# Mutating an antibody Fv against a plasmid maintenance system killer protein

The target, a plasmid maintenance system killer protein from Bacilli: MKLIYTNKTVKKQCTELRQAKKDFSDKIAVKLHQLINFLEAANSLASVTAFPKYHFHQLKGKRQGQFALDIDGRKSSYRLIVGFRDEDLEKVFPSPVEIEILKIEEVSNHYE

The starting Fv, with its heavy-chain and light-chain variable domains: VH: QITLKESGPTLVKPTQTLTLTCTVSGFSLSLFPVHWIRQPPGKALEWLGVIYPSGETYYNAAFMSRLTITKDNSKNQVVLTMNNMDPVDTATYYCARLNGLTNSFVYWGQGTLVTVSS VL: DIQMTQSPSSLSASVGDRVTITCKASQDNSQYVAWYQQKPGKAPKLLIYDDDKRQTGVPDRFSGSGYGTDFTFTISSLQPEDIATYFCQQKYGNGYTFGQGTKLEIK

Predicted starting complex, target first:
């Protein structure tokens, strides 16, 4: 998929392994970069939703309208927070094969 | 087609409460935050606050003691309430939304001029 | 809090001139800058986002750049229709800060 980073911090964390190791543990940095490589290689959101390892899901409550992927499994608190273009939001569940652009918003450690 | 439109009083007396309504079309308030931004005549834009899909709000610290933003998703309405208006609060008030691709304010209402005068 | 200080506050130039406007952030918060054009009685129009990317439909004479706290907006060859006020904008926390604007006039 085409990845669009919404700020300079998340871009450096996701594209520079040294920056991810500085901001997170070595383990989380490697897991994050494996996830980014998977997302870049995916043809569409359909490939992401079909791959259970990263557990793509919609967020609730104050993060309603945002989505998350697991960085280091369900028991880890680390999540990659993602979004979509306006015109793609209605397609996320009925037509994920049509979605080829993913917005990378945050690497979160305070996710429940 | 995404649209936003501000409506409400154009004249308010000092100390009174301003209430403005932003009516939106072409997107869901359950999915997108809406922002309020004002511009005093001949001056810079001032960001006032935002309401998120969850109902959570964030306000500019300079205004937070007298601002409330609420919404009704079923009516496609976002409401700005600003207490204790002063002549310095005379401005054009906009509601606005970010574009998801640019993360920048692409969608603006036409604005409504609110004059605060005795 | 972050402040965006624009320079100059007003500018007079001839058609065909290269125009440069700067914004300085009071601190580096690692956020992108956007640039807006505003004509009298109208809402702002986005020209540049993410420091240096043109919005769809914006002519290529408009450009932006930035590093750290210093951001530059350039019109490579000024046109008569470019008479407007120009603003920079940056995200800070959950909010936004705008520059005070630069009023651009034709000589």
């Amino acid at each position: 998929m085409k990845l669009i980073y919404t700020n300079k911090t998340v871009k450096k964390q996701c594209t520079e392994l040294r920056q991810a190791k500085k901001d997170f543990s070595d383990k989380i940095a490697v897991k994050l970069h494996q996830l980014i490589n998977f997302l870049e290689a995916a043809n569409s959101l359909a490939s992401v939703t079909a791959f259970p390892k990263y557990h793509f899901h919609q967020l609730k409550g104050k993060r309603q309208g945002q989505f998350a992927l697991d960085i280091d499994g369900r028991k880890s608190s680390y999540r990659l927070i993602v979004g979509f273009r306006d015109e793609d939001l209605e397609k996320v569940f009925p037509s994920p094969v049509e979605i080829e652009i993913l917005k990378i918003e945050e690497v979160s450690n305070h996710y429940e | 087609q995404i649209t936003l439109k501000e409506s409400g009083p154009t004249l308010v007396k000092p100390t009174q409460t301003l209430t403005l309504t932003c009516t939106v079309s072409g997107f869901s308030l359950s999915l997108f935050p809406v922002h309020w931004i004002r511009q005093p005549p001949g001056k810079a834009l001032e960001w006032l606050g935002v309401i998120y899909p969850s109902g959570e709000t964030y306000y500019n610290a300079a205004f937070m003691s007298r601002l409330t933003i609420t919404k009704d998703n079923s009516k496609n309405q976002v409401v700005l309430t600003m207490n204790n208006m002063d002549p310095v609060d005379t401005a054009t008030y906009y509601c606005a939304r970010l574009n998801g691709l640019t993360n920048s304010f692409v969608y603006w209402g036409q604005g409504t001029l609110v004059t605060v005068s005795s | 809090d972050i402040q965006m200080t624009q320079s100059p506050s007003s500018l007079s130039a001839s058609v065909g001139d290269r125009v440069t406007i700067t914004c300085k952030a009071s601190q580096d918060n690692s956020q992108y800058v956007a640039w807006y054009q505003q004509k009298p009685g109208k809402a702002p129009k986005l020209l540049i986002y993410d420091d240096d990317k043109r919005q769809t439909g914006v002519p290529d004479r408009f450009s932006g750049s930035g590093y750290g706290t210093d951001f530059t907006f350039t019109i490579s060859s000024l046109q008569p229709e470019d008479i407007a006020t120009y603003f920079c904008q940056q995200k800070y926390g959950n909010g936004y800060t705008f520059g005070q604007g630069t009023k651009l006039e034709i000589k």

The site includes a stretch of the target from Ile4 to Lys11, a loop carrying Gly61, Lys62 and Gln64, a loop and helix from Phe84 to Glu90, and the strand residue Lys103. Numbering is sequential along each chain and follows no antibody scheme. All structures and outcomes here are computed predictions, and none comes from an assay.

Each mutant is built on the baseline, meaning the best design so far, and compared with it. The first baseline is the starting Fv, which cannot be placed reliably on the target.

## The light-chain loops

Light-chain D51G, in CDR-L2, is computed to be unfavorable. The mutation removes a negative charge and frees the backbone, but neither version has a dependable binding geometry, so contacts cannot explain the difference. Asp51 stays.

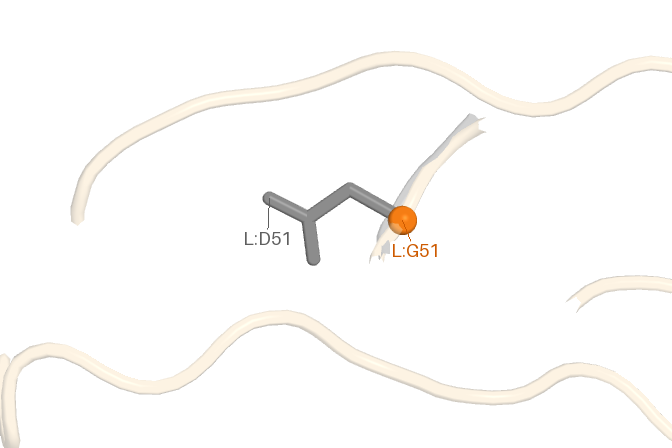
Light-chain D51G, with the old binder laid onto the new pose and no target residue near enough to draw; close-ups show old side chains in gray, new ones in orange and target residues in blue. The close-ups each come from a single predicted structure, whose polar contacts are dashed; some don't hold up in repeat predictions, and the text doesn't count them.

For light-chain Q31W, in CDR-L1, the predicted effect is negative. A large aromatic ring replaces a flexible amide, and the placement of the Fv remains too uncertain to suggest a reason. The starting Fv is still the baseline.

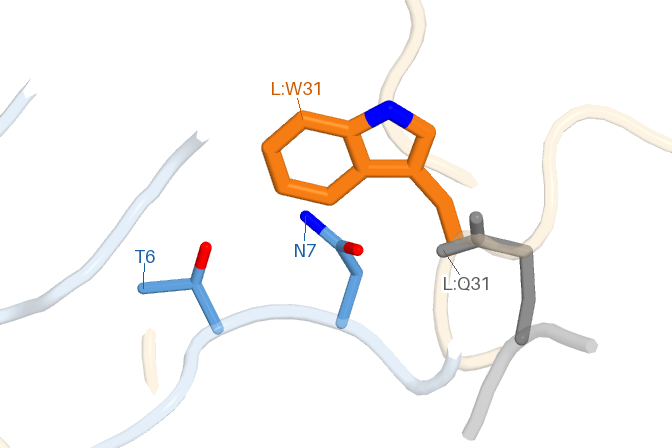
Light-chain Q31W beside target Thr6 and Asn7.

Light-chain S30G, one position earlier, is expected to help a great deal. The Fv now takes up a well-defined position, with the Gly30 backbone hydrogen bonded to the backbone of target Lys8. Glycine has no side chain and can adopt backbone angles that are costly for serine, so it may let the loop sit close against the target helix. This mutant becomes the baseline.

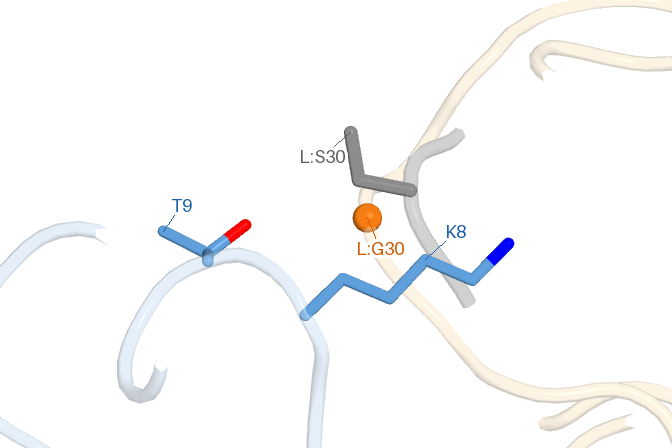
Light-chain S30G with target Lys8 and Thr9.

## Heavy-chain CDR-H3 and CDR-H1

The heavy-chain G100L mutant, in CDR-H3, is superior by the score. Gly100 uses its backbone to hydrogen bond with target Asp86 and Lys103. Leucine keeps those bonds and also lies against target Arg85, Asp86 and Leu89. The benefit probably comes from burying more surface, since even charged residues offer nonpolar carbons along their side chains. Leu100 is carried forward.

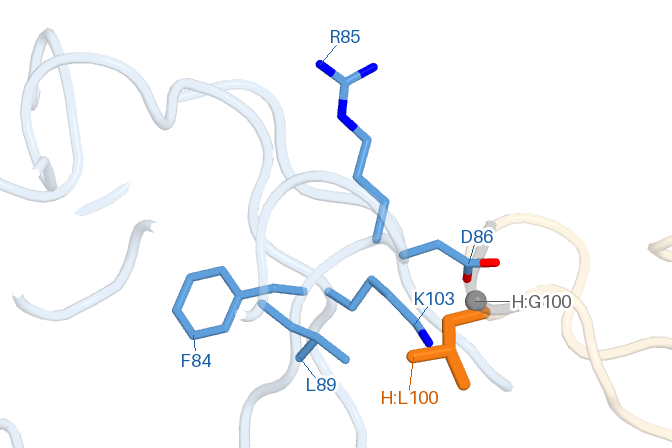
Heavy-chain G100L among target Phe84, Arg85, Asp86, Leu89 and Lys103.

Heavy-chain P33V, in CDR-H1, is computed to be strongly unfavorable. Pro33 has no consistent contact with the target, yet with valine the complex is no longer predicted reliably. No lost contact explains this, though proline's rigid ring may hold neighboring residues in position. The baseline keeps its proline.

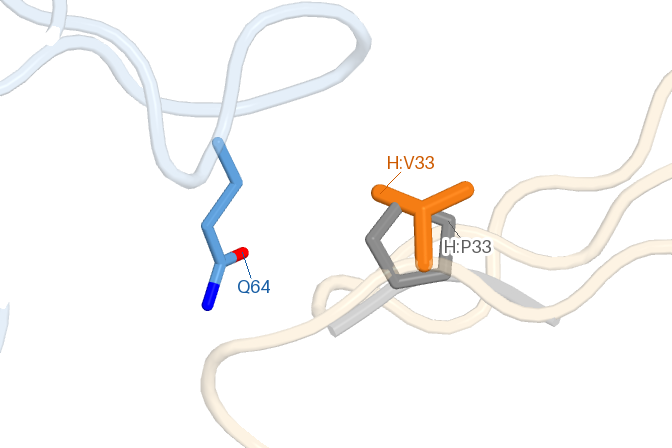
Heavy-chain P33V near target Gln64.

The predicted effect of heavy-chain R97L, at the base of CDR-H3, is strongly negative. Arg97 forms a salt bridge with target Asp86, which the shorter, uncharged leucine cannot make, and the mutant has no well-defined binding mode. A carboxylate is costly to bury without a partner, which may be why the arginine matters. Arg97 is retained.

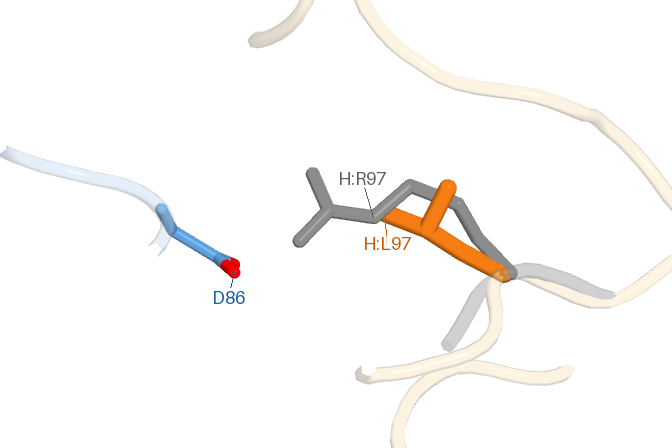
Heavy-chain R97L and target Asp86, with the mutant laid onto the earlier design's pose.

## Heavy-chain CDR-H2

Heavy-chain Y52F is expected to hurt. Tyr52 makes no persistent target contact in this baseline, and phenylalanine only grazes target Lys62. The sole chemical difference is the hydroxyl, which might support the loop or suit an exposed position, but the contacts leave the cause open. The mutation is dropped.

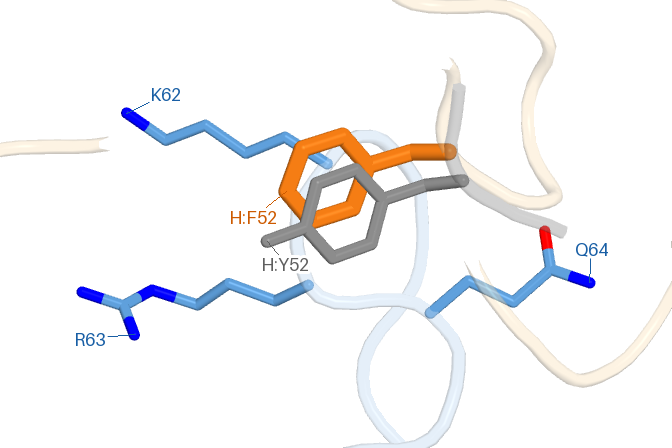
Heavy-chain Y52F alongside target Lys62, Arg63 and Gln64.

At the same position, heavy-chain Y52W is far inferior by the score. Tryptophan rests against target Arg63, heavy-chain Ser54 gains a hydrogen bond to the backbone of target Lys62, and heavy-chain Leu101 meets target Lys103. Meanwhile, heavy-chain Leu100 loses its packing with target Arg85, Asp86 and Leu89. The larger ring seems to shift the Fv, buying new contacts at the expense of more useful ones. Tyr52 stays.

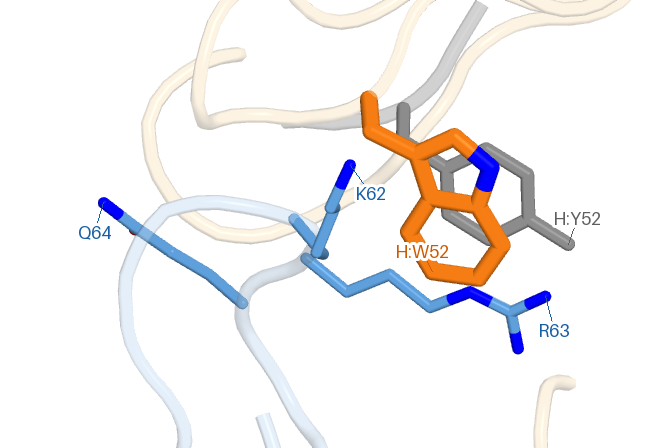
Heavy-chain Y52W with target Lys62, Arg63 and Gln64.

## Around target Asp86 and Lys8

Heavy-chain N99R, in CDR-H3, is computed to be highly unfavorable. Asn99 makes only glancing contact with target Asp86. Arginine could in principle pair with that acid, but the mutant cannot be positioned with any certainty. Since heavy-chain Arg97 already engages it, another long cation may bring crowding and repulsion. The baseline is unchanged.

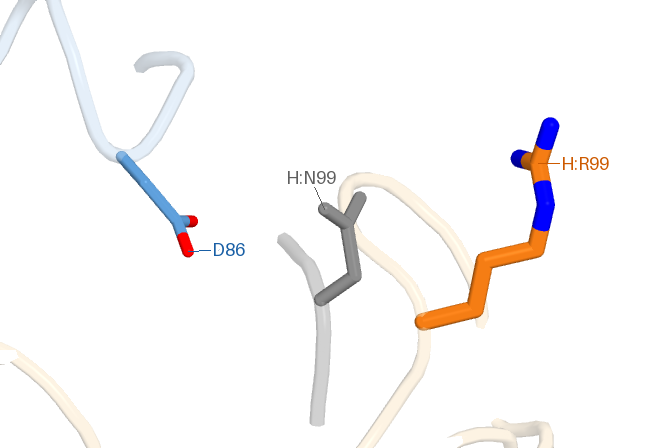
Heavy-chain N99R near target Asp86.

Light-chain G30L is expected to hurt considerably. In the current baseline, Gly30 makes backbone-to-backbone hydrogen bonds with target Lys8 and Thr9. Leucine keeps the bond to Lys8 and leans against that residue, but loses the bond to Thr9. Farther away, the backbone of heavy-chain Ser30 gains a hydrogen bond to target Gln64, while heavy-chain Leu31 parts from target Glu90. Added bulk appears to disturb how the whole Fv sits, and the glycine is kept.

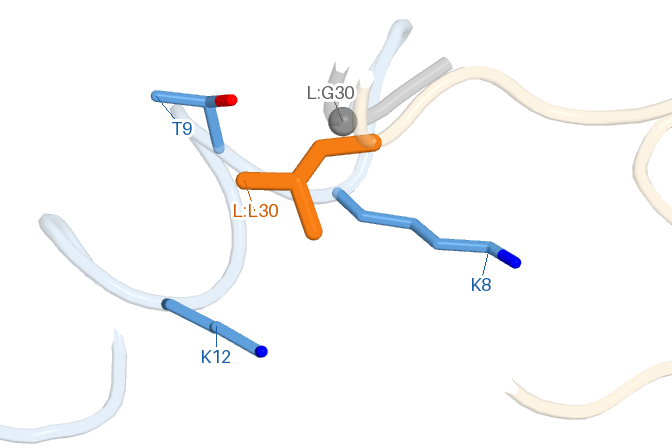
Light-chain G30L beside target Lys8, Thr9 and Lys12.

With heavy-chain R97N, the predicted effect is strongly negative. Asparagine lacks the charge and reach for the salt bridge to target Asp86, and the binding geometry becomes uncertain. A polar replacement thus fares poorly, as the nonpolar one does, suggesting that polarity alone is not enough. Arg97 remains.

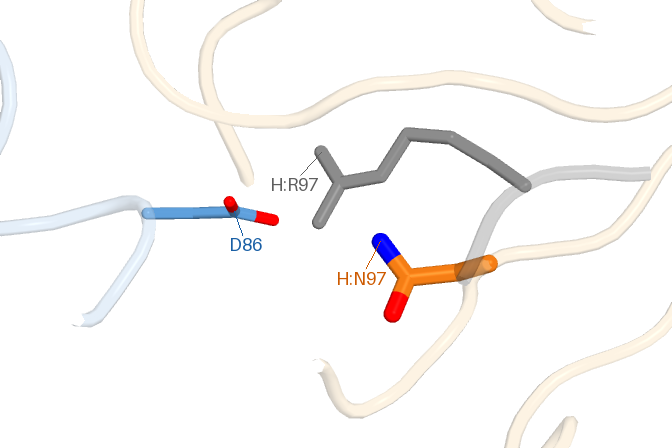
Heavy-chain R97N with target Asp86.

The light-chain D51K mutant is far inferior by the score. In this baseline, Asp51 forms a salt bridge with target Lys8, and after the charge reversal no reliable complex emerges. Repulsion between the lysines is a likely contributor. Together with the earlier glycine mutant, this points to a preference for the acid, which is kept.

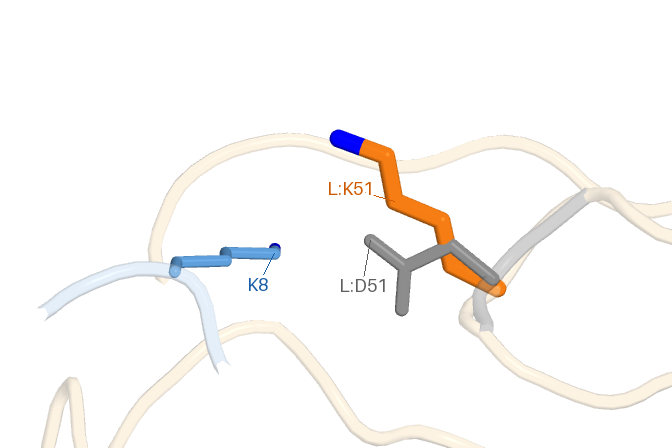
Light-chain D51K and target Lys8, with the mutant superimposed on the earlier design's pose.

Light-chain G30Y is computed to be very unfavorable. Where glycine bonds to the backbone of target Lys8 and Thr9, tyrosine leaves the Fv without a dependable placement. Serine, leucine and tyrosine all trail glycine by a wide margin, which fits a need for either minimal size or unusual backbone angles. Gly30 stays.

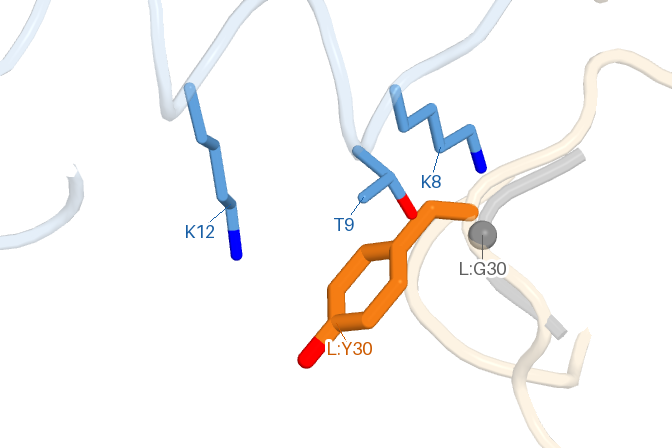
Light-chain G30Y, laid onto the earlier design's pose, with target Lys8, Thr9 and Lys12.

## Heavy-chain CDR-H2 and CDR-H1

For heavy-chain Y58D, in CDR-H2, the predicted effect is positive. Tyr58 has no regular partner on the target, whereas aspartate sits against target Lys62 and forms a salt bridge with it. Heavy-chain Tyr52 now also contacts that lysine, and heavy-chain Glu56 meets target Gly61, although heavy-chain Leu100 loses touch with target Leu89. The complementary charge plausibly draws CDR-H2 toward this basic loop. The mutant becomes the baseline.

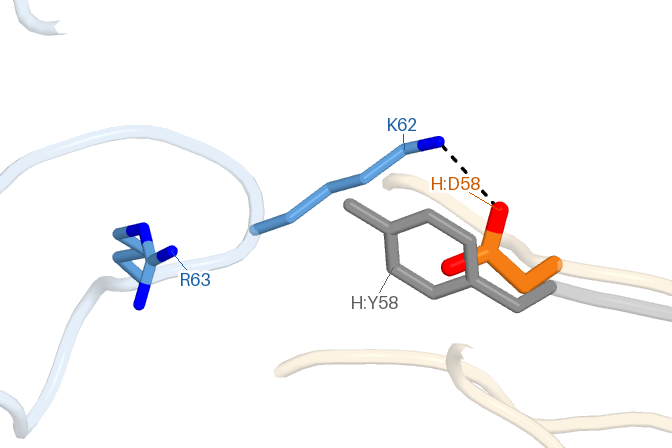
Heavy-chain Y58D next to target Lys62 and Arg63.

Heavy-chain F32K, in CDR-H1, is expected to hurt badly. Phe32 lies against target Asp86 and Leu89. Lysine keeps the contact with Asp86 and adds a salt bridge to it, but gives up Leu89. Heavy-chain Leu31 also separates from target Glu90, and heavy-chain Leu100 loses both its contact with target Arg85 and its backbone hydrogen bond to target Asp86. Heavy-chain Leu101 picks up target Ile4 and Lys103. The ring apparently supports a patch of packing worth more than these gains, and the mutation is not kept.

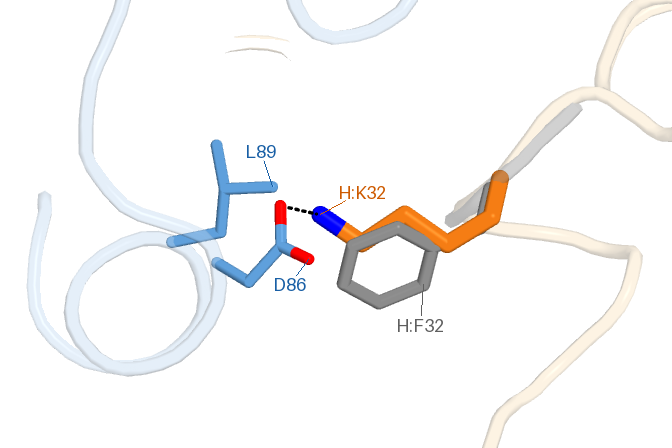
Heavy-chain F32K with target Asp86 and Leu89.

## The interface as a whole

The best design overall carries light-chain S30G with heavy-chain G100L and Y58D. It is far superior to the start by the score, and its interface is predicted with confidence.

Its sequence: VH: QITLKESGPTLVKPTQTLTLTCTVSGFSLSLFPVHWIRQPPGKALEWLGVIYPSGETDYNAAFMSRLTITKDNSKNQVVLTMNNMDPVDTATYYCARLNLLTNSFVYWGQGTLVTVSS VL: DIQMTQSPSSLSASVGDRVTITCKASQDNGQYVAWYQQKPGKAPKLLIYDDDKRQTGVPDRFSGSGYGTDFTFTISSLQPEDIATYFCQQKYGNGYTFGQGTKLEIK

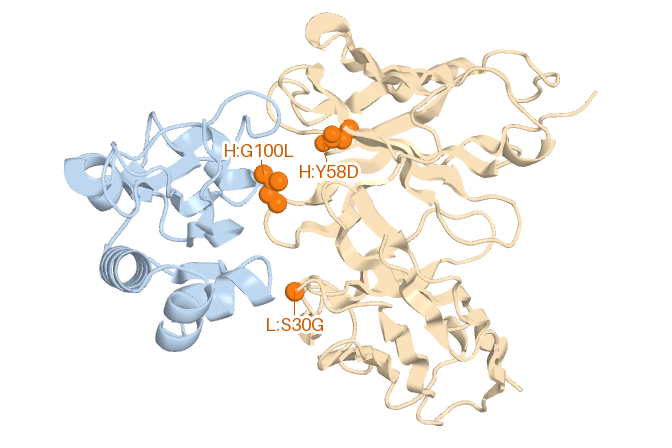
The whole final complex, with the target in pale blue, the Fv in pale orange and side chains that differ from the start as orange spheres.

Around target Lys8, the predictions favor a close backbone approach and a complementary charge. That means glycine at light-chain position 30 and aspartate at light-chain position 51, with light-chain Tyr32 lying along target Thr6 to Lys8.

Around target Asp86, they favor a salt bridge from heavy-chain Arg97 with nonpolar packing nearby, supplied by heavy-chain Phe32 and Leu100. Heavy-chain Leu31 extends this patch to target Leu89 and Glu90, and heavy-chain Asn103 hydrogen bonds with target Lys103, though no mutant tests either position.

At the target loop holding Gly61 and Lys62, they favor aspartate at heavy-chain position 58, and tyrosine over phenylalanine or tryptophan at heavy-chain position 52. Heavy-chain Pro53, Ser54 and Glu56 complete the modelled contact with this loop.

The predictions argue against a side chain at light-chain position 30, tryptophan at light-chain position 31, removing or reversing the paired charges, and adding cations at heavy-chain position 32 or 99. They also favor keeping heavy-chain Pro33, despite its lack of a consistent target contact. On this target, a new contact has to be weighed against whatever it displaces elsewhere in the interface.